# Mutational analysis of a minibinder designed against triosephosphate isomerase

The target was triosephosphate isomerase from Bacteroidota.

Target sequence: MRKKVIAGNWKMNKTLEEGLSLASEVANMAKDEVPADVNLVMCIPYISLAAVSKVINDKVAIGAQNVYQKESGAFTGEISAPMLKSVGVKYVIIGHSERREYFGETNQQLADKVTISLANGLTPLFCCGETLAQREAGIHINFVNAQLTESLFHLSPEDFKKVVIAYEPIWAIGTGVTASDEQAQEMHAKIREHLASKYGAAVADEISILYGGSMKPDNAKGLLACKDIDGGLIGGASLKSRDFIDIAKSY

Starting binder sequence: MDYTEEEKKEIKAKKKMLIDMTEEQLKNNPNADKKLAKRLIKYIKKADMKEPGLTQILKTVVKLIVPK

Computed backbone of the complex, before any changes:
């Protein structure tokens, strides 16, 4: 059975004090309300990782929103995978659409981030997705498949099994518009089919693929009921403890 | 975004290369997805090729028009 993962991406939100409050509230609610087989993750700003790690419980993991592809060196301002490991980070978002768009991350850079993250015991939350222009052109499935090929297919089967994939229909991120259950399921199934073409059906069936569009309490149950949707990468709803926990309960 | 004449020539050359690669895939692989190849060529003609990494990922998209 694939891992159930609900990951909250706070993006560039919450000061340290606000983050401690939110994280404590989520951790307490998760202990009481979230089933044991749901992996709940908060991906938070770098400045909050160390402090938040000290106030959460074993029901909730922390994640970083980025990582640099080198282990150490003259990269002023960057944060390495060993640094993240040292403060208890378990997950790392890699290749989020905002980073691809605003910071020009290439699929080779992302491949290197995946590699260094796995080498340091971090679980990559690898993001892929198409633009509206690519979807309207009818090349969207092949474009997403190319992202997966370039950034993940260098991995051994053993290492590949450790990756979590997040599918982000970019046209649905942050707009309040989301894919229908059927649209999301179709893309998740096509992604899994592509994974199987490289690694075989057994390995592909082990990989959790999260929906990264607009998942909210009122649509989470339908999305999470889909055969190939294993969880969510949650943006705005992750900033409200009640909403985030209600999504995690929607399996 | 405004491109210099040199940049326009580079973009045109990248598009030609990608279109030629797509047509070569069709010629050499009877099982290639012809409908997808047409869509890909149309997309390439309109695309802004100065986006970082786009040329490289489109090369991979070209390879993927042949089913495994």
């Amino acid at each position: 059975m694939r891992k159930k993962v609900i990951a909250g991406n706070w993006k560039m939100n919450k000061t340290l004090e606000e983050g401690l409050s939110l994280a404590s509230e989520v951790a307490n609610m998760a202990k009481d309300e979230v089933p044991a087989d749901v992996n709940l993750v908060m991906c938070i700003p770098y400045i909050s990782l160390a402090a938040v790690s000290k106030v959460i419980n074993d029901k909730v993991a922390i994640g970083a929103q980025n990582v640099y592809q080198k282990e150490s060196g003259a990269f002023t301002g960057e944060i390495s995978a060993p640094m993240l490991k040292s403060v208890g980070v378990k997950y790392v978002i890699i290749g989020h659409s905002e980073r691809r768009e605003y910071f020009g991350e290439t699929n080779q850079q992302l491949a290197d981030k995946v590699t260094i993250s796995l080498a340091n015991g971090l679980t990559p939350l690898f993001c892929c997705g198409e633009t509206l222009a690519q979807r309207e052109a009818g090349i969207h499935i092949n474009f997403v498949n190319a992202q997966l090929t370039e950034s993940l297919f260098h991995l051994s089967p053993e290492d590949f099994k450790k990756v979590v994939i997040a599918y982000e229909p970019i046209w649905a991120i942050g707009t309040g518009v989301t894919a229908s259950d059927e649209q999301a399921q179709e893309m998740h199934a096509k992604i899994r089919e592509h994974l199987a073409s490289k690694y075989g059906a057994a390995v592909a069936d082990e990989i959790s693929i999260l929906y990264g569009g607009s998942m909210k309490p009122d649509n989470a149950k339908g999305l999470l009921a889909c055969k190939d949707i294993d969880g969510g990468l949650i943006g705005g709803a992750s900033l409200k403890s009640r909403d985030f926990i209600d999504i995690a309960k929607s399996y | 975004m405004d491109y210099t004449e040199e940049e326009k020539k580079e973009i045109k050359a990248k598009k030609k290369m990608l279109i030629d690669m797509t047509e070569e895939q069709l010629k050499n692989n009877p099982n290639a997805d012809k409908k997808l190849a047409k869509r890909l060529i149309k997309y390439i003609k309109k695309a802004d090729m100065k986006e970082p990494g786009l040329t490289q990922i489109l090369k991979t998209v070209v390879k993927l028009i042949v089913p495994k």

All structures and binding effects described here were predicted by computation, and none was measured.

## 1. Val61→Ile

The first variant, Val61→Ile in the binder's third helix, scored far below the starting design. Both side chains lay against the target's Asn142 and Phe143, but elsewhere the binder's Leu36 and Leu40 lost touch with target Ile139, and its Gln56 no longer hydrogen-bonded to target Glu150. Valine probably filled the available space, so that an extra carbon displaced the binder. Val61 was retained.

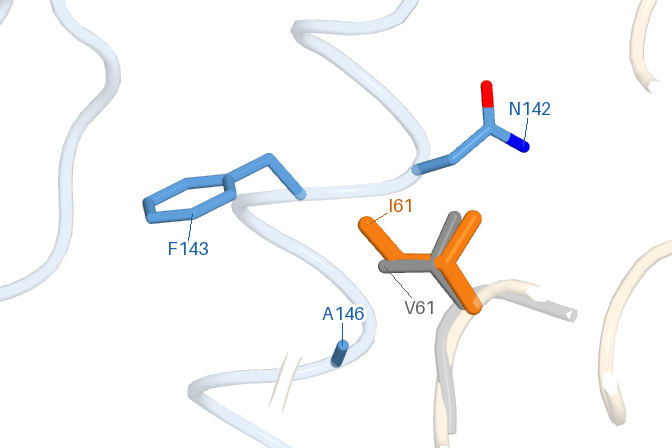
Val61→Ile beside target Asn142, Phe143 and Ala146, with the old side chain in gray, the new one in orange and target residues in blue. The close-ups each come from a single predicted structure, whose polar contacts are dashed; the description keeps to bonds found in a majority of the models.

## 2. Ile57→Thr

Ile57→Thr, also in the third helix, outperformed the starting design in silico. Isoleucine had rested against the target's Phe143, Ala146, Gln147 and Glu150. Threonine kept the Phe143 contact and formed hydrogen bonds to target Asn107 and Glu150. The binder's Leu54 and Leu58 also reached Phe143, although its Lys68 no longer lay against target Ser197. A small side chain bearing both a methyl and a hydroxyl seemed well suited to this boundary between an aromatic ring and polar groups. This variant became the best design so far.

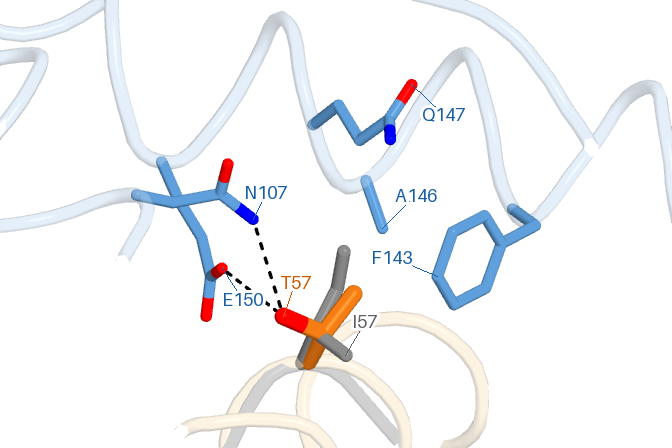
Ile57→Thr with target Asn107, Phe143, Ala146, Gln147 and Glu150.

## 3. Thr57→Asp

With Thr57→Asp, the binder scored far below the best design so far. Aspartate preserved the interactions with target Asn107 and Phe143 but lost the hydrogen bond to Glu150. Further along the helix, binder Thr60 parted from target Thr149, and binder Leu64 from target His194. An ionized aspartate cannot donate a hydrogen bond, and repulsion from the similarly charged Glu150 was a likely cause of the decline. Thr57 stayed.

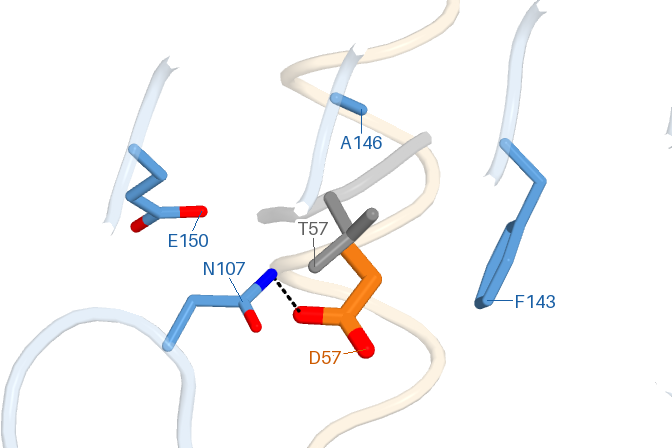
Thr57→Asp with target Asn107, Phe143, Ala146 and Glu150.

## 4. Ala47→Val/Glu51→Gln

The paired loop mutations Ala47→Val/Glu51→Gln outperformed the best design so far in silico. Position 47 had no persistent contact with the target before or after. Glu51 had none either, whereas Gln51 hydrogen-bonded to the backbone of target Arg100. A backbone hydrogen bond also appeared between binder Leu64 and target Asn142. Removing a negative charge near target Glu101 may have helped, but neither mutation was tested alone, so neither could be credited. Both were carried forward.

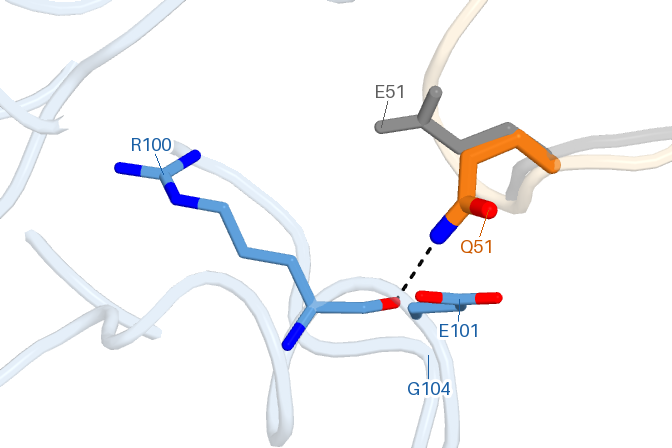
Glu51→Gln with target Arg100, Glu101 and Gly104.

## 5. Ile65→Arg

Ile65→Arg, near the end of the third helix, underperformed the best design so far in silico. Isoleucine had only grazed target Asn142, and arginine made no lasting contact. Other interactions disappeared: binder Leu36 with target Ile139, binder Gln56 with target Glu150, and the backbone hydrogen bond between binder Leu64 and target Asn142. The effect was perhaps indirect, with isoleucine helping to hold the binder's helices in position. Ile65 was kept.

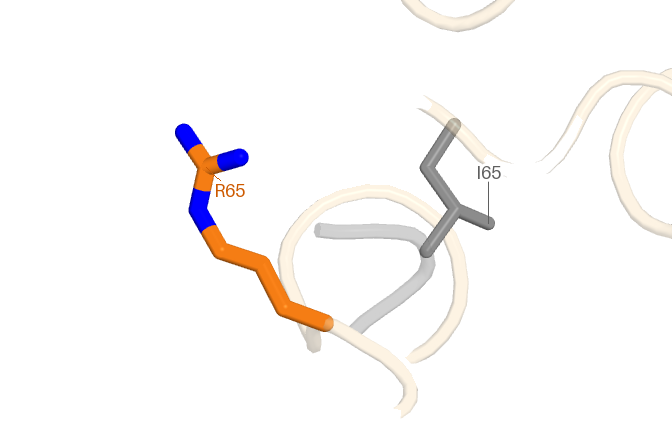
Ile65→Arg, with no target residue near enough to be drawn.

## 6. Leu36→Gln

In the second helix, Leu36→Gln scored above the best design so far. Leucine had leaned on the target's Ile139 and Asn142. Glutamine instead hydrogen-bonded to Asn142 and to the backbone of Gly138, in a target loop. An amide can both donate and accept hydrogen bonds, and these apparently outweighed the loss of the leucine contacts and of the backbone bond between binder Leu64 and target Asn142. Gln36 was adopted.

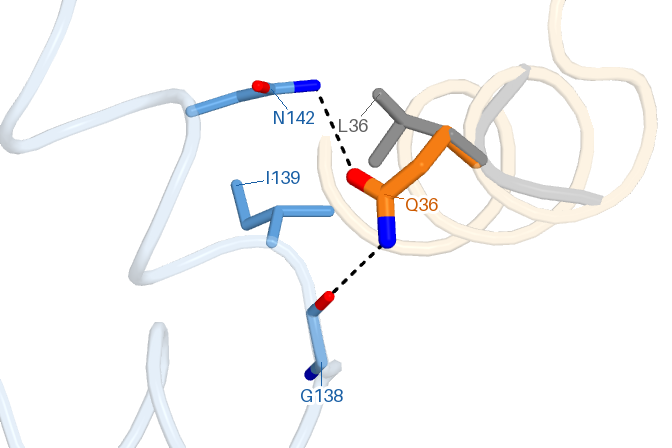
Leu36→Gln with target Gly138, Ile139 and Asn142.

## 7. Thr60→Met

Thr60→Met, in the third helix, scored level with the best design so far. Methionine covered the same target residues, Ala146, Thr149 and Glu150, but lacked threonine's hydrogen bond to Glu150. The bond from binder Gln56 to that glutamate was also lost. Either these bonds contributed little or the longer nonpolar side chain compensated for them. Thr60 remained.

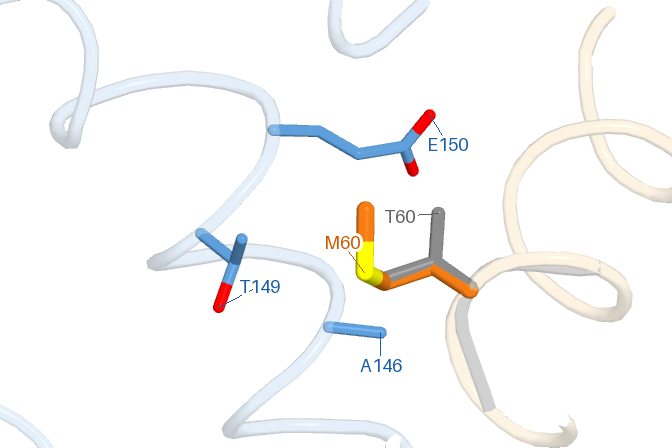
Thr60→Met with target Ala146, Thr149 and Glu150.

## 8. Tyr43→Phe

The second-helix mutation Tyr43→Phe made no appreciable difference in silico. Removing the hydroxyl eliminated a hydrogen bond to target Gln134, while the ring still lay across Gln134, Ala137 and Ile139. This suggested that the ring supplied most of tyrosine's contribution. The best design so far kept Tyr43.

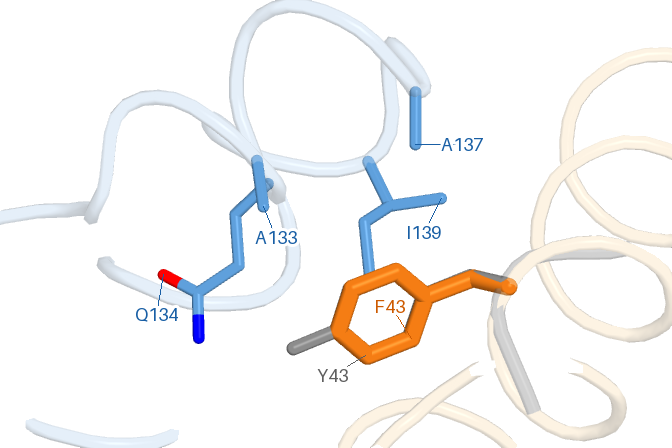
Tyr43→Phe with target Ala133, Gln134, Ala137 and Ile139.

## 9. Leu64→Lys

The variant carrying Leu64→Lys, in the third helix, underperformed the best design so far by a wide margin in silico. Leucine had covered the target's Asn142, Asn145 and Ala146, of which lysine reached only Asn142. Binder Gln36 and Gln56 lost their hydrogen bonds to target Asn142 and Glu150, respectively, and binder Arg39 shifted from target Gly138 to Ala137. Burying a charged amine is costly, which may explain why lysine left this patch uncovered. Leu64 was retained.

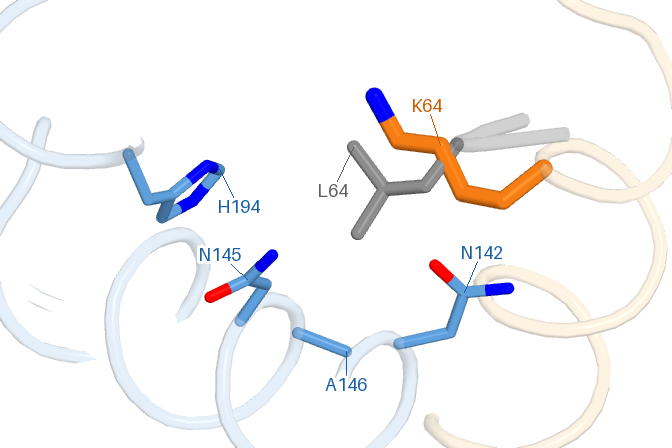
Leu64→Lys with target Asn142, Asn145, Ala146 and His194.

## 10. Arg39→Leu

Arg39→Leu, in the second helix, scored neither above nor below the best design so far. Each side chain rested against target Gly138, and no other contact changed. Arginine's charge therefore seemed unnecessary for meeting this loop. The mutation was not carried forward.

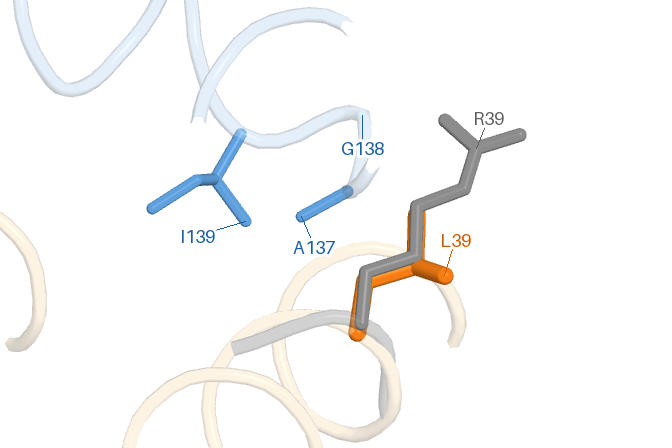
Arg39→Leu with target Ala137, Gly138 and Ile139.

## 11. Leu64→His

For Leu64→His, the result was a score below that of the best design so far. Histidine kept leucine's contacts with target Asn145 and Ala146, gave up Asn142, and reached Thr149, to which it hydrogen-bonded. The new bond evidently did not repay what was lost. Together with the lysine variant, this suggested that the site preferred a nonpolar side chain extending over Asn142 as well as its neighbors. Leu64 again stayed.

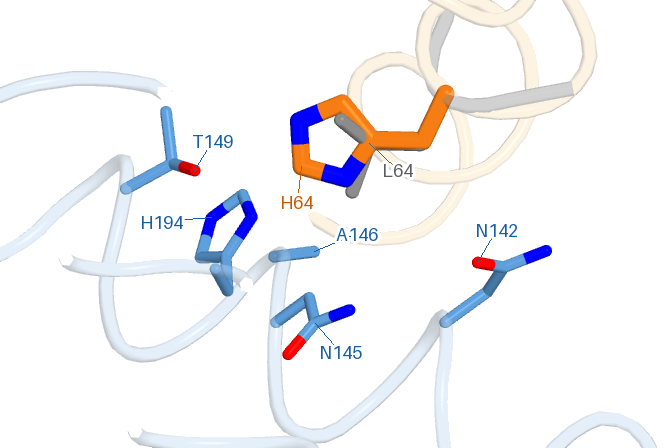
Leu64→His with target Asn142, Asn145, Ala146, Thr149 and His194.

## 12. Gln51→Met

The loop variant Gln51→Met matched the best design so far in silico. Methionine lost glutamine's hydrogen bond to the backbone of target Arg100 and only brushed Arg100 and Glu101. That bond thus appeared dispensable, and the earlier gain from the paired mutations may have come from removing Glu51's charge, from Val47, or from both. Gln51 was kept.

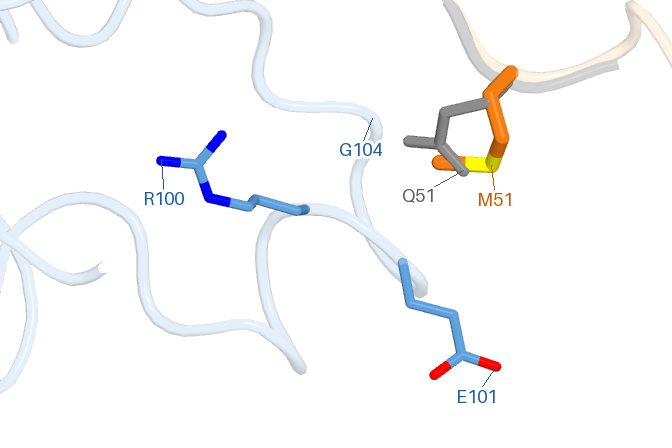
Gln51→Met with target Arg100, Glu101 and Gly104.

## 13. Tyr43→Leu

Tyr43→Leu scored below the best design so far. Leucine still touched target Ala137 and Ile139 but lost all contact with Gln134. Binder Arg39 gained a contact with target Ala137, while binder Gln56 lost its hydrogen bond to target Glu150. Because phenylalanine had been tolerated, the likelier deficit was the reach and flat surface of the ring rather than the hydroxyl. Tyr43 remained in place.

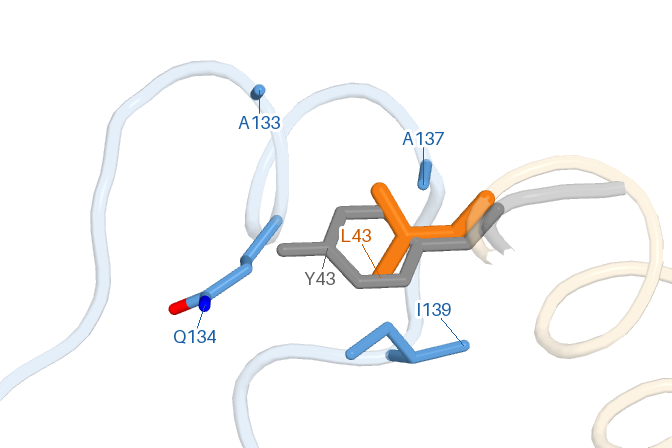
Tyr43→Leu with target Ala133, Gln134, Ala137 and Ile139.

## 14. Leu64→Phe

With Leu64→Phe, the binder scored on a par with the best design so far. Phenylalanine preserved leucine's contacts with target Asn142, Asn145 and Ala146 and extended to His194. In exchange, binder Thr60 lost touch with target Thr149, and binder Gln56 lost its hydrogen bond to target Glu150. The site evidently had room for a ring, so the poorer results with histidine and lysine probably reflected polarity more than size. Leu64 was left unchanged.

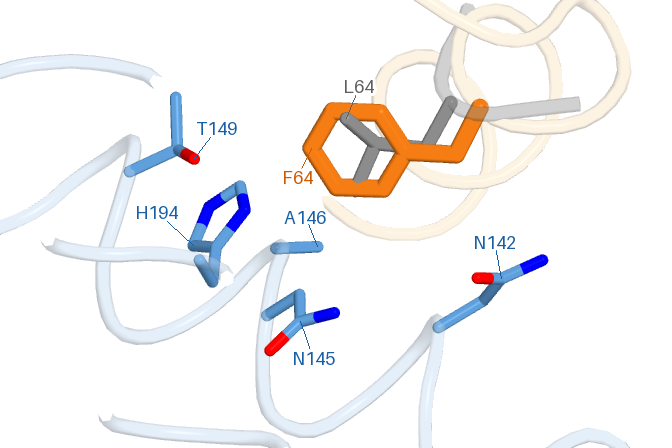
Leu64→Phe with target Asn142, Asn145, Ala146, Thr149 and His194.

## 15. Thr57→His

Thr57→His scored about the same as the best design so far. Histidine kept the hydrogen bond to target Asn107 and the contact with Phe143, and additionally bonded to the Phe143 backbone and touched Gln147. Neither it nor binder Gln56 hydrogen-bonded to target Glu150. Since aspartate had also lost its bond to Glu150 and fared far worse, negative charge was the more plausible liability at this position. Thr57 was retained.

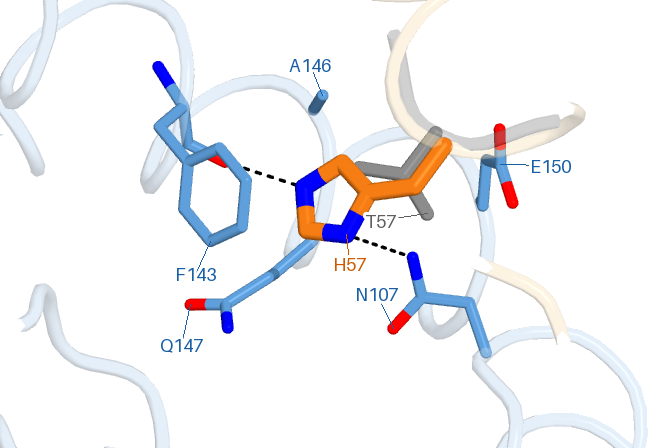
Thr57→His with target Asn107, Phe143, Ala146, Gln147 and Glu150.

## The final design and the preferences of the target

The best design overall was variant 6, which carried Leu36→Gln/Ala47→Val/Glu51→Gln/Ile57→Thr. It scored far above the starting design, and its interface was predicted with confidence.

Final binder sequence: MDYTEEEKKEIKAKKKMLIDMTEEQLKNNPNADKKQAKRLIKYIKKVDMKQPGLTQTLKTVVKLIVPK

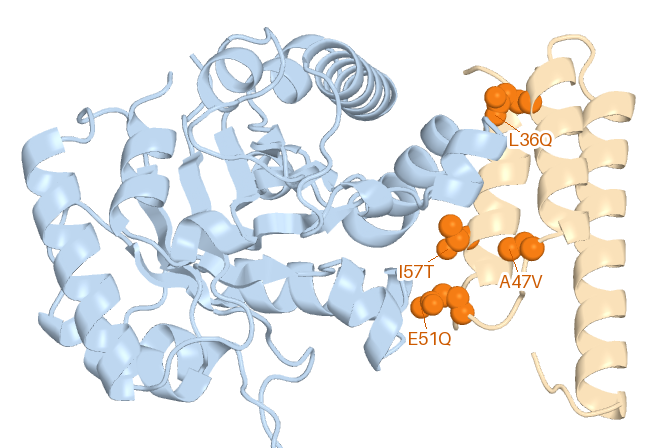
The final complex, with the target in pale blue, the binder in pale orange and the side chains that differ from the start as orange spheres.

The predictions favored a nonpolar center with uncharged hydrogen-bonding groups around it. The binder's third helix carried much of the interface, with Leu54, Thr57, Leu58 and Val61 gathered around target Phe143. Position 61 favored valine over the larger isoleucine. Position 57 favored threonine or histidine, able to bond to target Asn107 without bringing a negative charge near Glu150. Position 64 called for leucine or phenylalanine over target Asn142, Asn145 and Ala146.

In the second helix, the predictions favored glutamine at position 36, facing target Gly138 and Asn142, and an aromatic ring at 43, spanning target Gln134, Ala137 and Ile139 while binder Leu40 also met Ile139. Binder positions 39, 51 and 60 tolerated the nonpolar replacements tried, and Val47 and Gln51 showed a benefit only as a tested pair. The changes to avoid, on these predictions, were added bulk at 61, aspartate at 57, lysine or histidine at 64, loss of the ring at 43, and arginine at 65.